# Lecture notes: a minibinder on an XRE-family transcriptional regulator

The binder covers a surface made of two unlike parts. One is a helical region with greasy patches and acidic edges; the other is a run of strands and loops where aromatic, charged and polar groups mix. The target is a transcriptional regulator from Gammaproteobacteria containing an XRE-family HTH domain, a fold that typically binds DNA. All structures and binding effects in these notes were computed, not observed in an experiment.

Target sequence: MNVDKLIASKIKASRKRLHLTLDALAERSGISRSMISLIERGQSSPTAAVLNRLTDALGMSLPELFSDQLADNVAAPHCHSSLGEQKTWKDPESGYIRRQLTPRNAFSTVELTEITFPAKQRVTFDNMLRNIEIHQQVWMLAGEIIISDDESSWHLKQGDCLVFKQKEHTIFSNPSEVEARYLIALTSLPNT

Starting binder sequence: MKKSKEGRLSEFQRIRREQRKQIFEGLEKLAAELVESGDFSAKEILERLQFAASSPLIPRYDK

Predicted structure:
């Protein structure tokens, strides 16, 4: 679903759930009725300011537009995923590509992903979790990557494996002219 | 016991729900930062949030 269609469906569903007319939402948000109508039909791309006003008026946040991606309501857990079922995500800033190998809703605390990391790129990752430990194992399949935090730095080459406990910030850097490829096994454990 | 097996499955699902909740909270902070910066269109913000939603580790987008 493209972004305009996603916005359209979520804004309309939320407005109807709150039993608001287009006029009522326009009054709450300060966005014209005609603009809201175009947005809800997927016929106009809102600016960031317009989108923010609409979501505020609906009592929702921008991440709630992806609630289906975050929800538990997917059907029965799977133990197998084919290549065609594996979703990919691309970071528009760096070109970093993540492919989810572990099936959706698998009952495992270990998530396996494959990373394609462009040449000469650097990405800093911030840990969003509190009171949940993250351990990563990184297995290099091709190229090289430098992984560092405030205390440590590791230069990984093809075949290398690194195990580390995720801190607040971690930097991944590809210093080479060649794309890197690696697997990450990410484990989430409660603090006890 | 039946309850101990169901209890372990329930604990696993509880951890996953807590993880998703914290990922969502992190996405709210990221969204606010991207809006406040003034550097990104709505589409650019949503693309970054969509990528960030796939992991508890959020890429930093400061320029």
């Amino acid at each position: 679903m493209n972004v305009d269609k996603l916005i359209a469906s979520k804004i309309k569903a939320s407005r109807k759930r709150l039993h608001l007319t287009l006029d009522a939402l326009a009054e709450r948000s300060g966005i014209s009725r005609s603009m809201i109508s175009l947005i809800e039909r997927g016929q106009s791309s809102p600016t960031a300011a317009v989108l923010n006003r609409l979501t505020d008026a609906l009592g929702m946040s921008l991440p709630e537009l992806f609630s289906d991606q975050l929800a538990d309501n997917v059907a029965a857990p799977h133990c197998h995923s084919s290549l065609g079922e594996q979703k990919t995500w691309k970071d528009p800033e760096s070109g970093y590509i993540r492919r989810q190998l572990t099936p959706r809703n698998a009952f495992s605390t270990v998530e396996l992903t494959e990373i394609t990391f462009p040449a000469k790129q650097r990405v800093t990752f911030d840990n969003m979790l509190r009171n949940i430990e993250i351990h990563q194992q990184v297995w290099m399949l091709a190229g090289e990557i430098i992984i560092s935090d405030d205390e440590s730095s590791w230069h990984l080459k093809q075949g290398d494996c690194l195990v580390f406990k995720q801190k607040e910030h971690t930097i991944f850097s590809n210093p080479s002219e060649v794309e890197a490829r690696y697997l990450i096994a990410l484990t989430s454990l409660p603090n006890t | 016991m039946k309850k101990s097996k169901e209890g372990r499955l329930s604990e696993f699902q509880r951890i996953r729900r807590e993880q998703r909740k914290q990922i969502f909270e992190g996405l709210e902070k990221l969204a606010a930062e991207l809006v406040e910066s003034g550097d990104f269109s709505a589409k650019e913000i949503l693309e970054r949030l969509q990528f960030a939603a796939s992991s508890p580790l959020i890429p930093r987008y400061d320029k």

The 63-residue binder used two helices and a short strand. In helix 1, Phe24 and Leu27 met target Pro63. In helix 2, Leu46 sat among target Val3, Ile7, Leu51 and Phe66, while Phe51 covered target Trp89 and Tyr96. The binder's strand, around Ile58 and Arg60, paired with target Thr124 and Asp126. Each mutant below is compared with the parent, the best design up to that point.

## 1. Arginine 48 to glutamate, arginine 60 to leucine

This double mutant is predicted to be strongly deleterious. In the parent, Arg48 on helix 2 formed a salt bridge with target Glu93, and Arg60 on the strand formed one with target Asp126. The mutant had no reliably modelled position, so its contacts cannot be compared. Both mutations removed a positive charge facing an acidic residue, which probably hurt. The parent was kept.

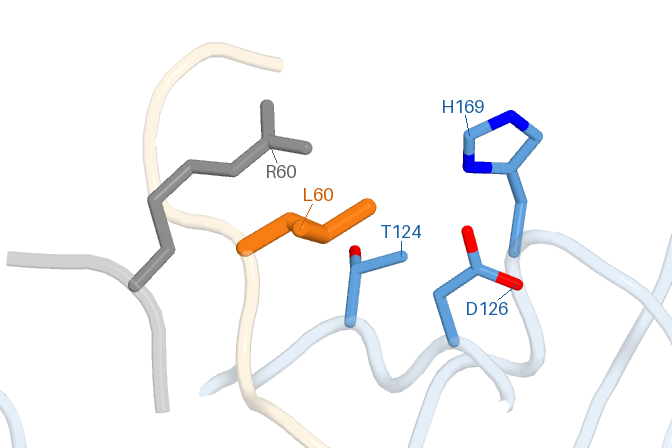
Arginine 60 to leucine near target Thr124, Asp126 and His169, with the old side chain gray, the new one orange and the target's residues blue. Dashes in these pictures mark polar contacts in a single prediction; only those that persist from model to model count as bonds in the text.

## 2. Glutamate 28 to aspartate, phenylalanine 51 to tyrosine

The pair is predicted to be deleterious. Asp28, on helix 1, kept the hydrogen bond to target Ser61 but lost its packing there. Tyr51, on helix 2, still covered target Trp89, Lys90, Asp91 and Tyr96 but no longer touched Arg98. The shorter acid and the added hydroxyl may each have cost something; the pair cannot say which mattered more. The parent stayed unchanged.

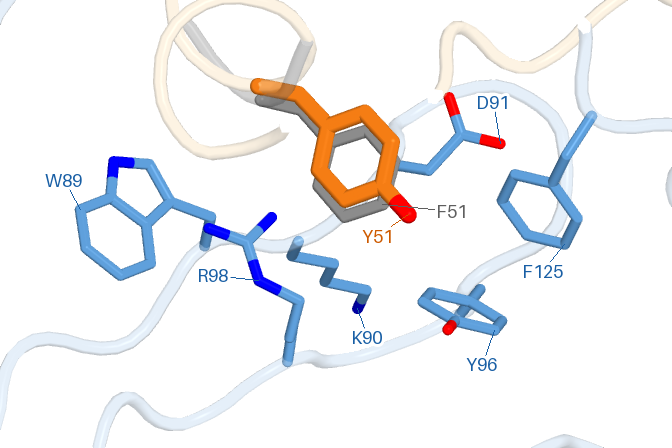
Phenylalanine 51 to tyrosine near target Trp89, Lys90, Asp91, Tyr96, Arg98 and Phe125.

## 3. Glutamate 28 to phenylalanine, phenylalanine 51 to tyrosine

This combination is predicted to be strongly deleterious. Glu28 had hydrogen-bonded to target Ser61 beside Pro63, and Phe51 had covered the aromatic patch. Neither new side chain could be placed with confidence. Phe28 cannot replace the acid's hydrogen bond, a likely part of the loss, though the pairing with Tyr51 leaves the blame shared. The parent was again retained.

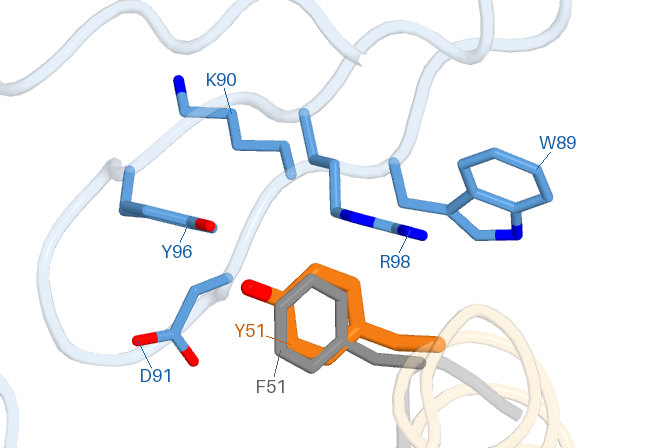
Phenylalanine 51 to tyrosine near target Trp89, Lys90, Asp91, Tyr96 and Arg98.

## 4. Glutamine 19 to glutamate, proline 56 to arginine

Together these mutations are predicted to be beneficial. Arg56, in the loop before the strand, kept its backbone pairing with target Met128 and its packing on Leu129, Ile134 and Leu186, and added a salt bridge to target Glu111. Glu19, on helix 1, kept the hydrogen bond to target Ser188 while its packing moved from Leu129 to Ile132. The new opposite-charge pair offers a plausible reason, but credit cannot be divided between the two. Glu19 and Arg56 were both carried into the new parent.

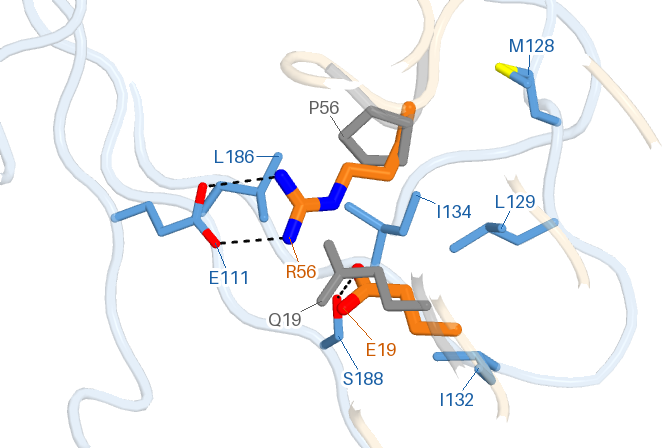
Proline 56 to arginine and glutamine 19 to glutamate near target Glu111, Met128, Leu129, Ile132, Ile134, Leu186 and Ser188.

## 5. Arginine 16 to histidine, leucine 46 to alanine

The double mutant is predicted to be deleterious. In the new parent, Arg16 on helix 1 held a salt bridge with target Glu111 and a hydrogen bond to the backbone of Ser108. His16 had neither, making only a marginal contact with Val74. On helix 2, Ala46 still touched target Phe66 and added Val3, but offered less greasy surface. Both changes may have contributed. Neither was kept.

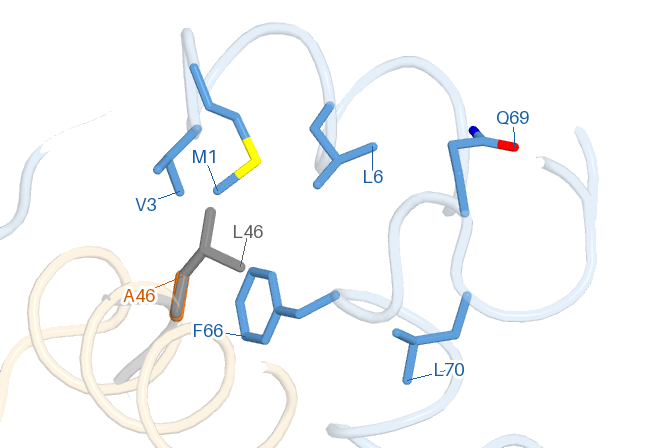
Leucine 46 to alanine near target Met1, Val3, Leu6, Phe66, Gln69 and Leu70.

## 6. Arginine 16 to serine, isoleucine 23 to phenylalanine

This mutant is predicted to be deleterious. Ser16 made no lasting contact with the target, so the salt bridge to Glu111 disappeared, as it had with histidine. Phe23, also on helix 1, was bigger than isoleucine yet gained nothing: it only grazed target Leu129, where Ile23 had grazed both Met128 and Leu129. Losing the charge pair is the likelier cause, though not an isolated one. The parent remained.

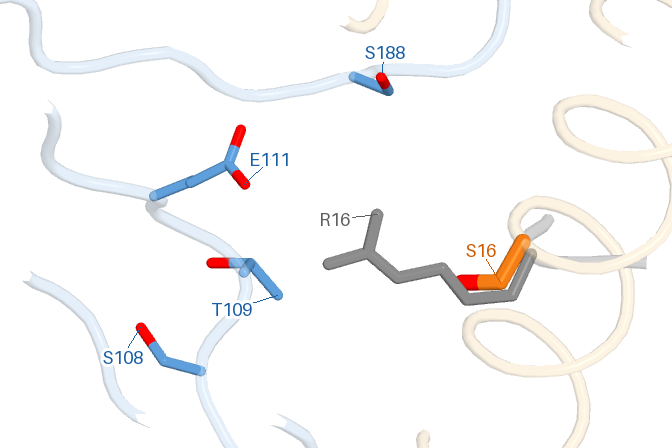
Arginine 16 to serine near target Ser108, Thr109, Glu111 and Ser188.

## 7. Phenylalanine 51 to leucine, arginine 60 to aspartate

The outcome is predicted to be deleterious. Leu51 stayed on target Trp89, Tyr96 and Arg98 and picked up Asp91, but lost Phe125 and the aromatic ring. On the strand, Asp60 kept the backbone pairing with target Thr124, yet now placed a negative charge near Asp126 where a salt bridge had been. That repulsion probably contributed. Phe51 and Arg60 stayed in the parent.

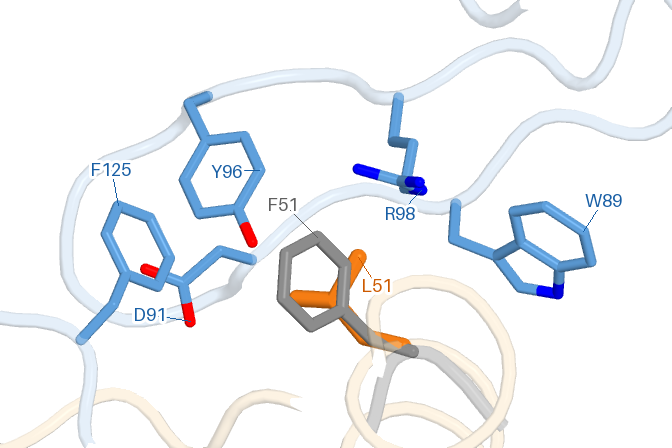
Phenylalanine 51 to leucine near target Trp89, Asp91, Tyr96, Arg98 and Phe125.

## 8. Serine 54 to asparagine, arginine 56 to glycine

This pair is predicted to be deleterious. Gly56 kept only the backbone pairing with target Met128; the salt bridge with Glu111 and the packing on Leu129, Ile134 and Leu186 were gone. At the end of helix 2, Asn54 retained a side-chain hydrogen bond to target Arg98 and touched Trp89, but its backbone bond to Arg98 was lost. Glycine's missing side chain is a probable cause. The parent was not changed.

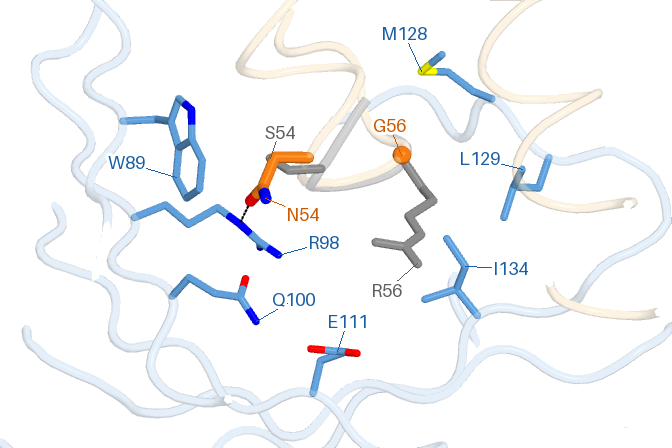
Arginine 56 to glycine and serine 54 to asparagine near target Trp89, Arg98, Gln100, Glu111, Met128, Leu129 and Ile134.

## 9. Leucine 27 to isoleucine, serine 54 to lysine

These mutations are predicted to be deleterious. Ile27, on helix 1, held on to target Pro63 but lost Leu70 and Met128. Lys54 gained a salt bridge with target Asp72 and a hydrogen bond to the backbone of Ala71, while giving up serine's side-chain bond to Arg98. So a new charge pair did not rescue the mutant; the lost greasy contacts at position 27 may be part of the reason. Both reverted.

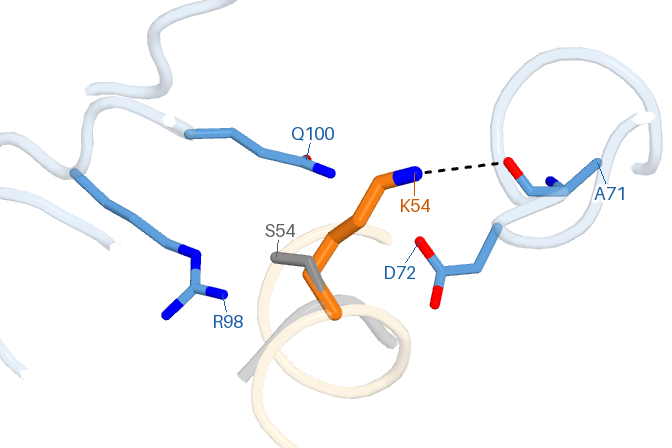
Serine 54 to lysine near target Ala71, Asp72, Arg98 and Gln100.

## 10. Arginine 48 to glycine, proline 59 to serine

The mutant is predicted to be strongly deleterious. Arg48 had only light contact with target Trp89 and Pro92 in this parent, whereas Pro59, on the strand, packed against Phe125. The mutant's placement was too uncertain to compare contacts. Serine is smaller and more polar than proline, which may suit Phe125 poorly, but the size of the loss is not explained. The parent was retained.

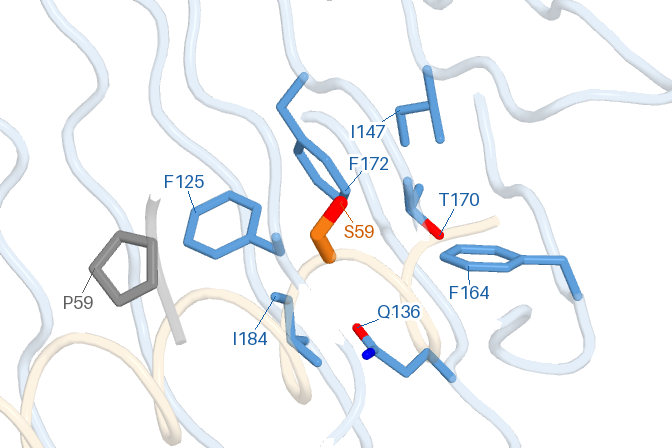
Proline 59 to serine, laid onto the earlier design's pose, near target Phe125, Gln136, Ile147, Phe164, Thr170, Phe172 and Ile184.

## 11. Glutamate 18 to valine, glutamate 28 to methionine

This pair is predicted to be strongly deleterious. Val18 still packed on target Ile132. Met28 packed on target Ser61 and Pro63 but lost the hydrogen bond to Ser61, even as it relieved the closeness of two acids, Glu28 and target Glu64. Losing that polar bond is a reasonable suspect, yet the contacts do not account for so large a drop. Neither mutation was adopted.

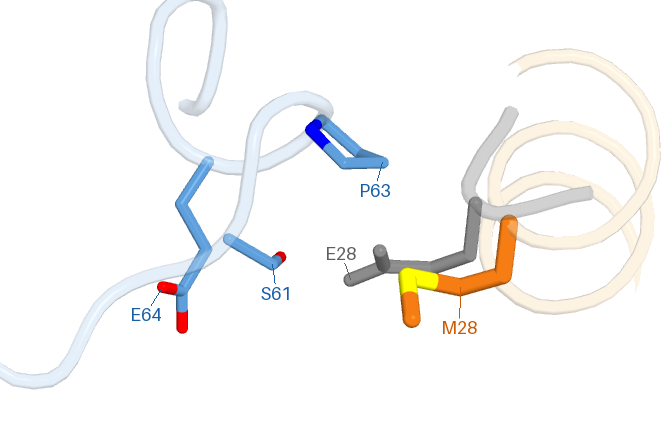
Glutamate 28 to methionine near target Ser61, Pro63 and Glu64.

## 12. Glutamate 47 to methionine, arginine 56 to proline

The double mutant is predicted to be deleterious. Pro56 kept the backbone pairing with target Met128 and the packing on Leu129, Ile134 and Leu186; what vanished was the salt bridge with Glu111. Met47, on helix 2, shifted from target Trp89 to Pro92. The lost charge pair probably mattered, though Met47 may share the blame. Arg56 and Glu47 remained.

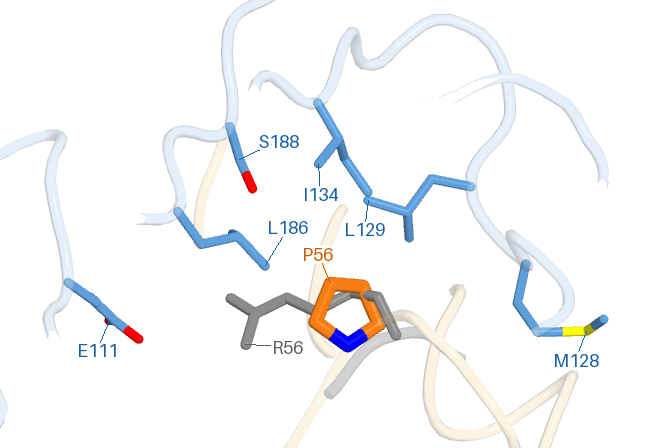
Arginine 56 to proline near target Glu111, Met128, Leu129, Ile134, Leu186 and Ser188.

## 13. Glutamine 22 to glutamate, phenylalanine 40 to tyrosine

This mutant is predicted to be beneficial. Glu22, on helix 1, kept hydrogen bonds to the backbone of target Arg130 and Asn131, added one to the Asn131 side chain, and packed on both residues. Tyr40, in the loop between the helices, only grazed target Ala48, just as Phe40 had. Elsewhere, Arg48 gained a salt bridge with target Asp91. A negative charge near Arg130 is a likely advantage, though Tyr40's share is unknown. Glu22 and Tyr40 joined the parent.

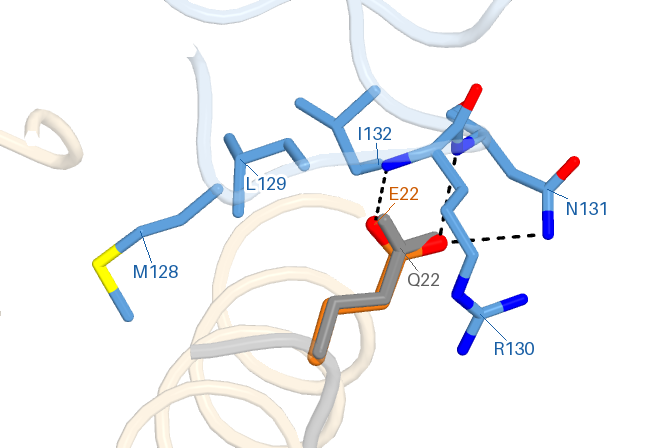
Glutamine 22 to glutamate near target Met128, Leu129, Arg130, Asn131 and Ile132.

## 14. Proline 59 to asparagine, arginine 60 to glutamine

The pair is predicted to be strongly deleterious. Asn59 kept target Phe125 and gained Val123 and a hydrogen bond to Asp91. Gln60 kept the backbone pairing with Thr124 and hydrogen-bonded to Asp126, but, being neutral, could not form the salt bridge. Arg48 also lost its salt bridge with Asp91. Fewer charge pairs may explain part of the drop, despite the new contacts. The parent was kept.

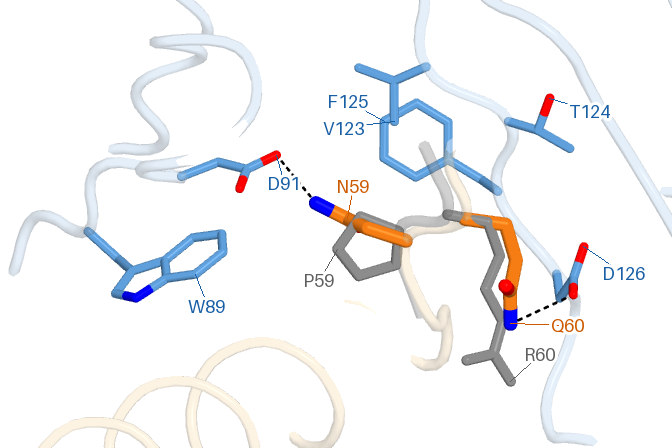
Arginine 60 to glutamine and proline 59 to asparagine near target Trp89, Asp91, Val123, Thr124, Phe125 and Asp126.

## 15. Glutamate 22 to lysine, arginine 60 to lysine

This mutant is predicted to be deleterious. Lys22 lost every hydrogen bond to target Arg130 and Asn131 and packed on Ile132 instead. Lys60 kept the backbone pairing with Thr124 and its packing on Asp126, but no salt bridge was modelled. Putting a positive charge near Arg130 probably hurt; the two effects remain unseparated. The parent stood.

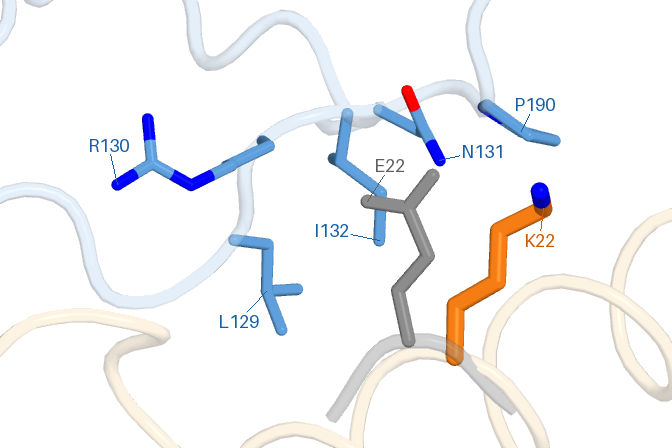
Glutamate 22 to lysine near target Leu129, Arg130, Asn131, Ile132 and Pro190.

## The final design and what this target wants

The best design was the parent from the thirteenth trial, carrying Glu19, Glu22, Tyr40 and Arg56. Overall, it is predicted to be strongly beneficial relative to the start.

Final binder sequence: MKKSKEGRLSEFQRIRREERKEIFEGLEKLAAELVESGDYSAKEILERLQFAASSRLIPRYDK

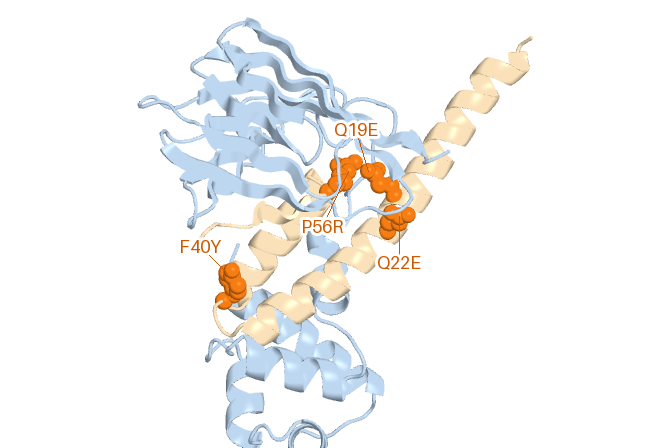
The whole final complex, with the target pale blue, the binder pale orange and the side chains that differ from the start as orange spheres.

The predictions favor matching charge across the interface. Binder positions 16, 56 and 60 favor arginine, facing target Glu111, Glu111 again and Asp126; every replacement tried there ranked lower, always alongside a second mutation. Position 22 favors glutamate near target Arg130, and lysine there is best avoided. Position 28 favors glutamate, bonded to target Ser61, over aspartate, phenylalanine or methionine. Position 48 favors arginine over glutamate or glycine, though less is known about why.

Greasy contacts need the right shape as well as bulk. The predictions favor phenylalanine at 51 against target Trp89 and Tyr96, leucine at 27 and 46 near the helical patch, and proline at 59 against target Phe125. Serine at 54 is favored beside target Arg98. Because the mutations came in pairs, each of these preferences is a well-founded guess, not an isolated effect. A new contact alone is no guarantee: several mutants gained one and still ranked lower.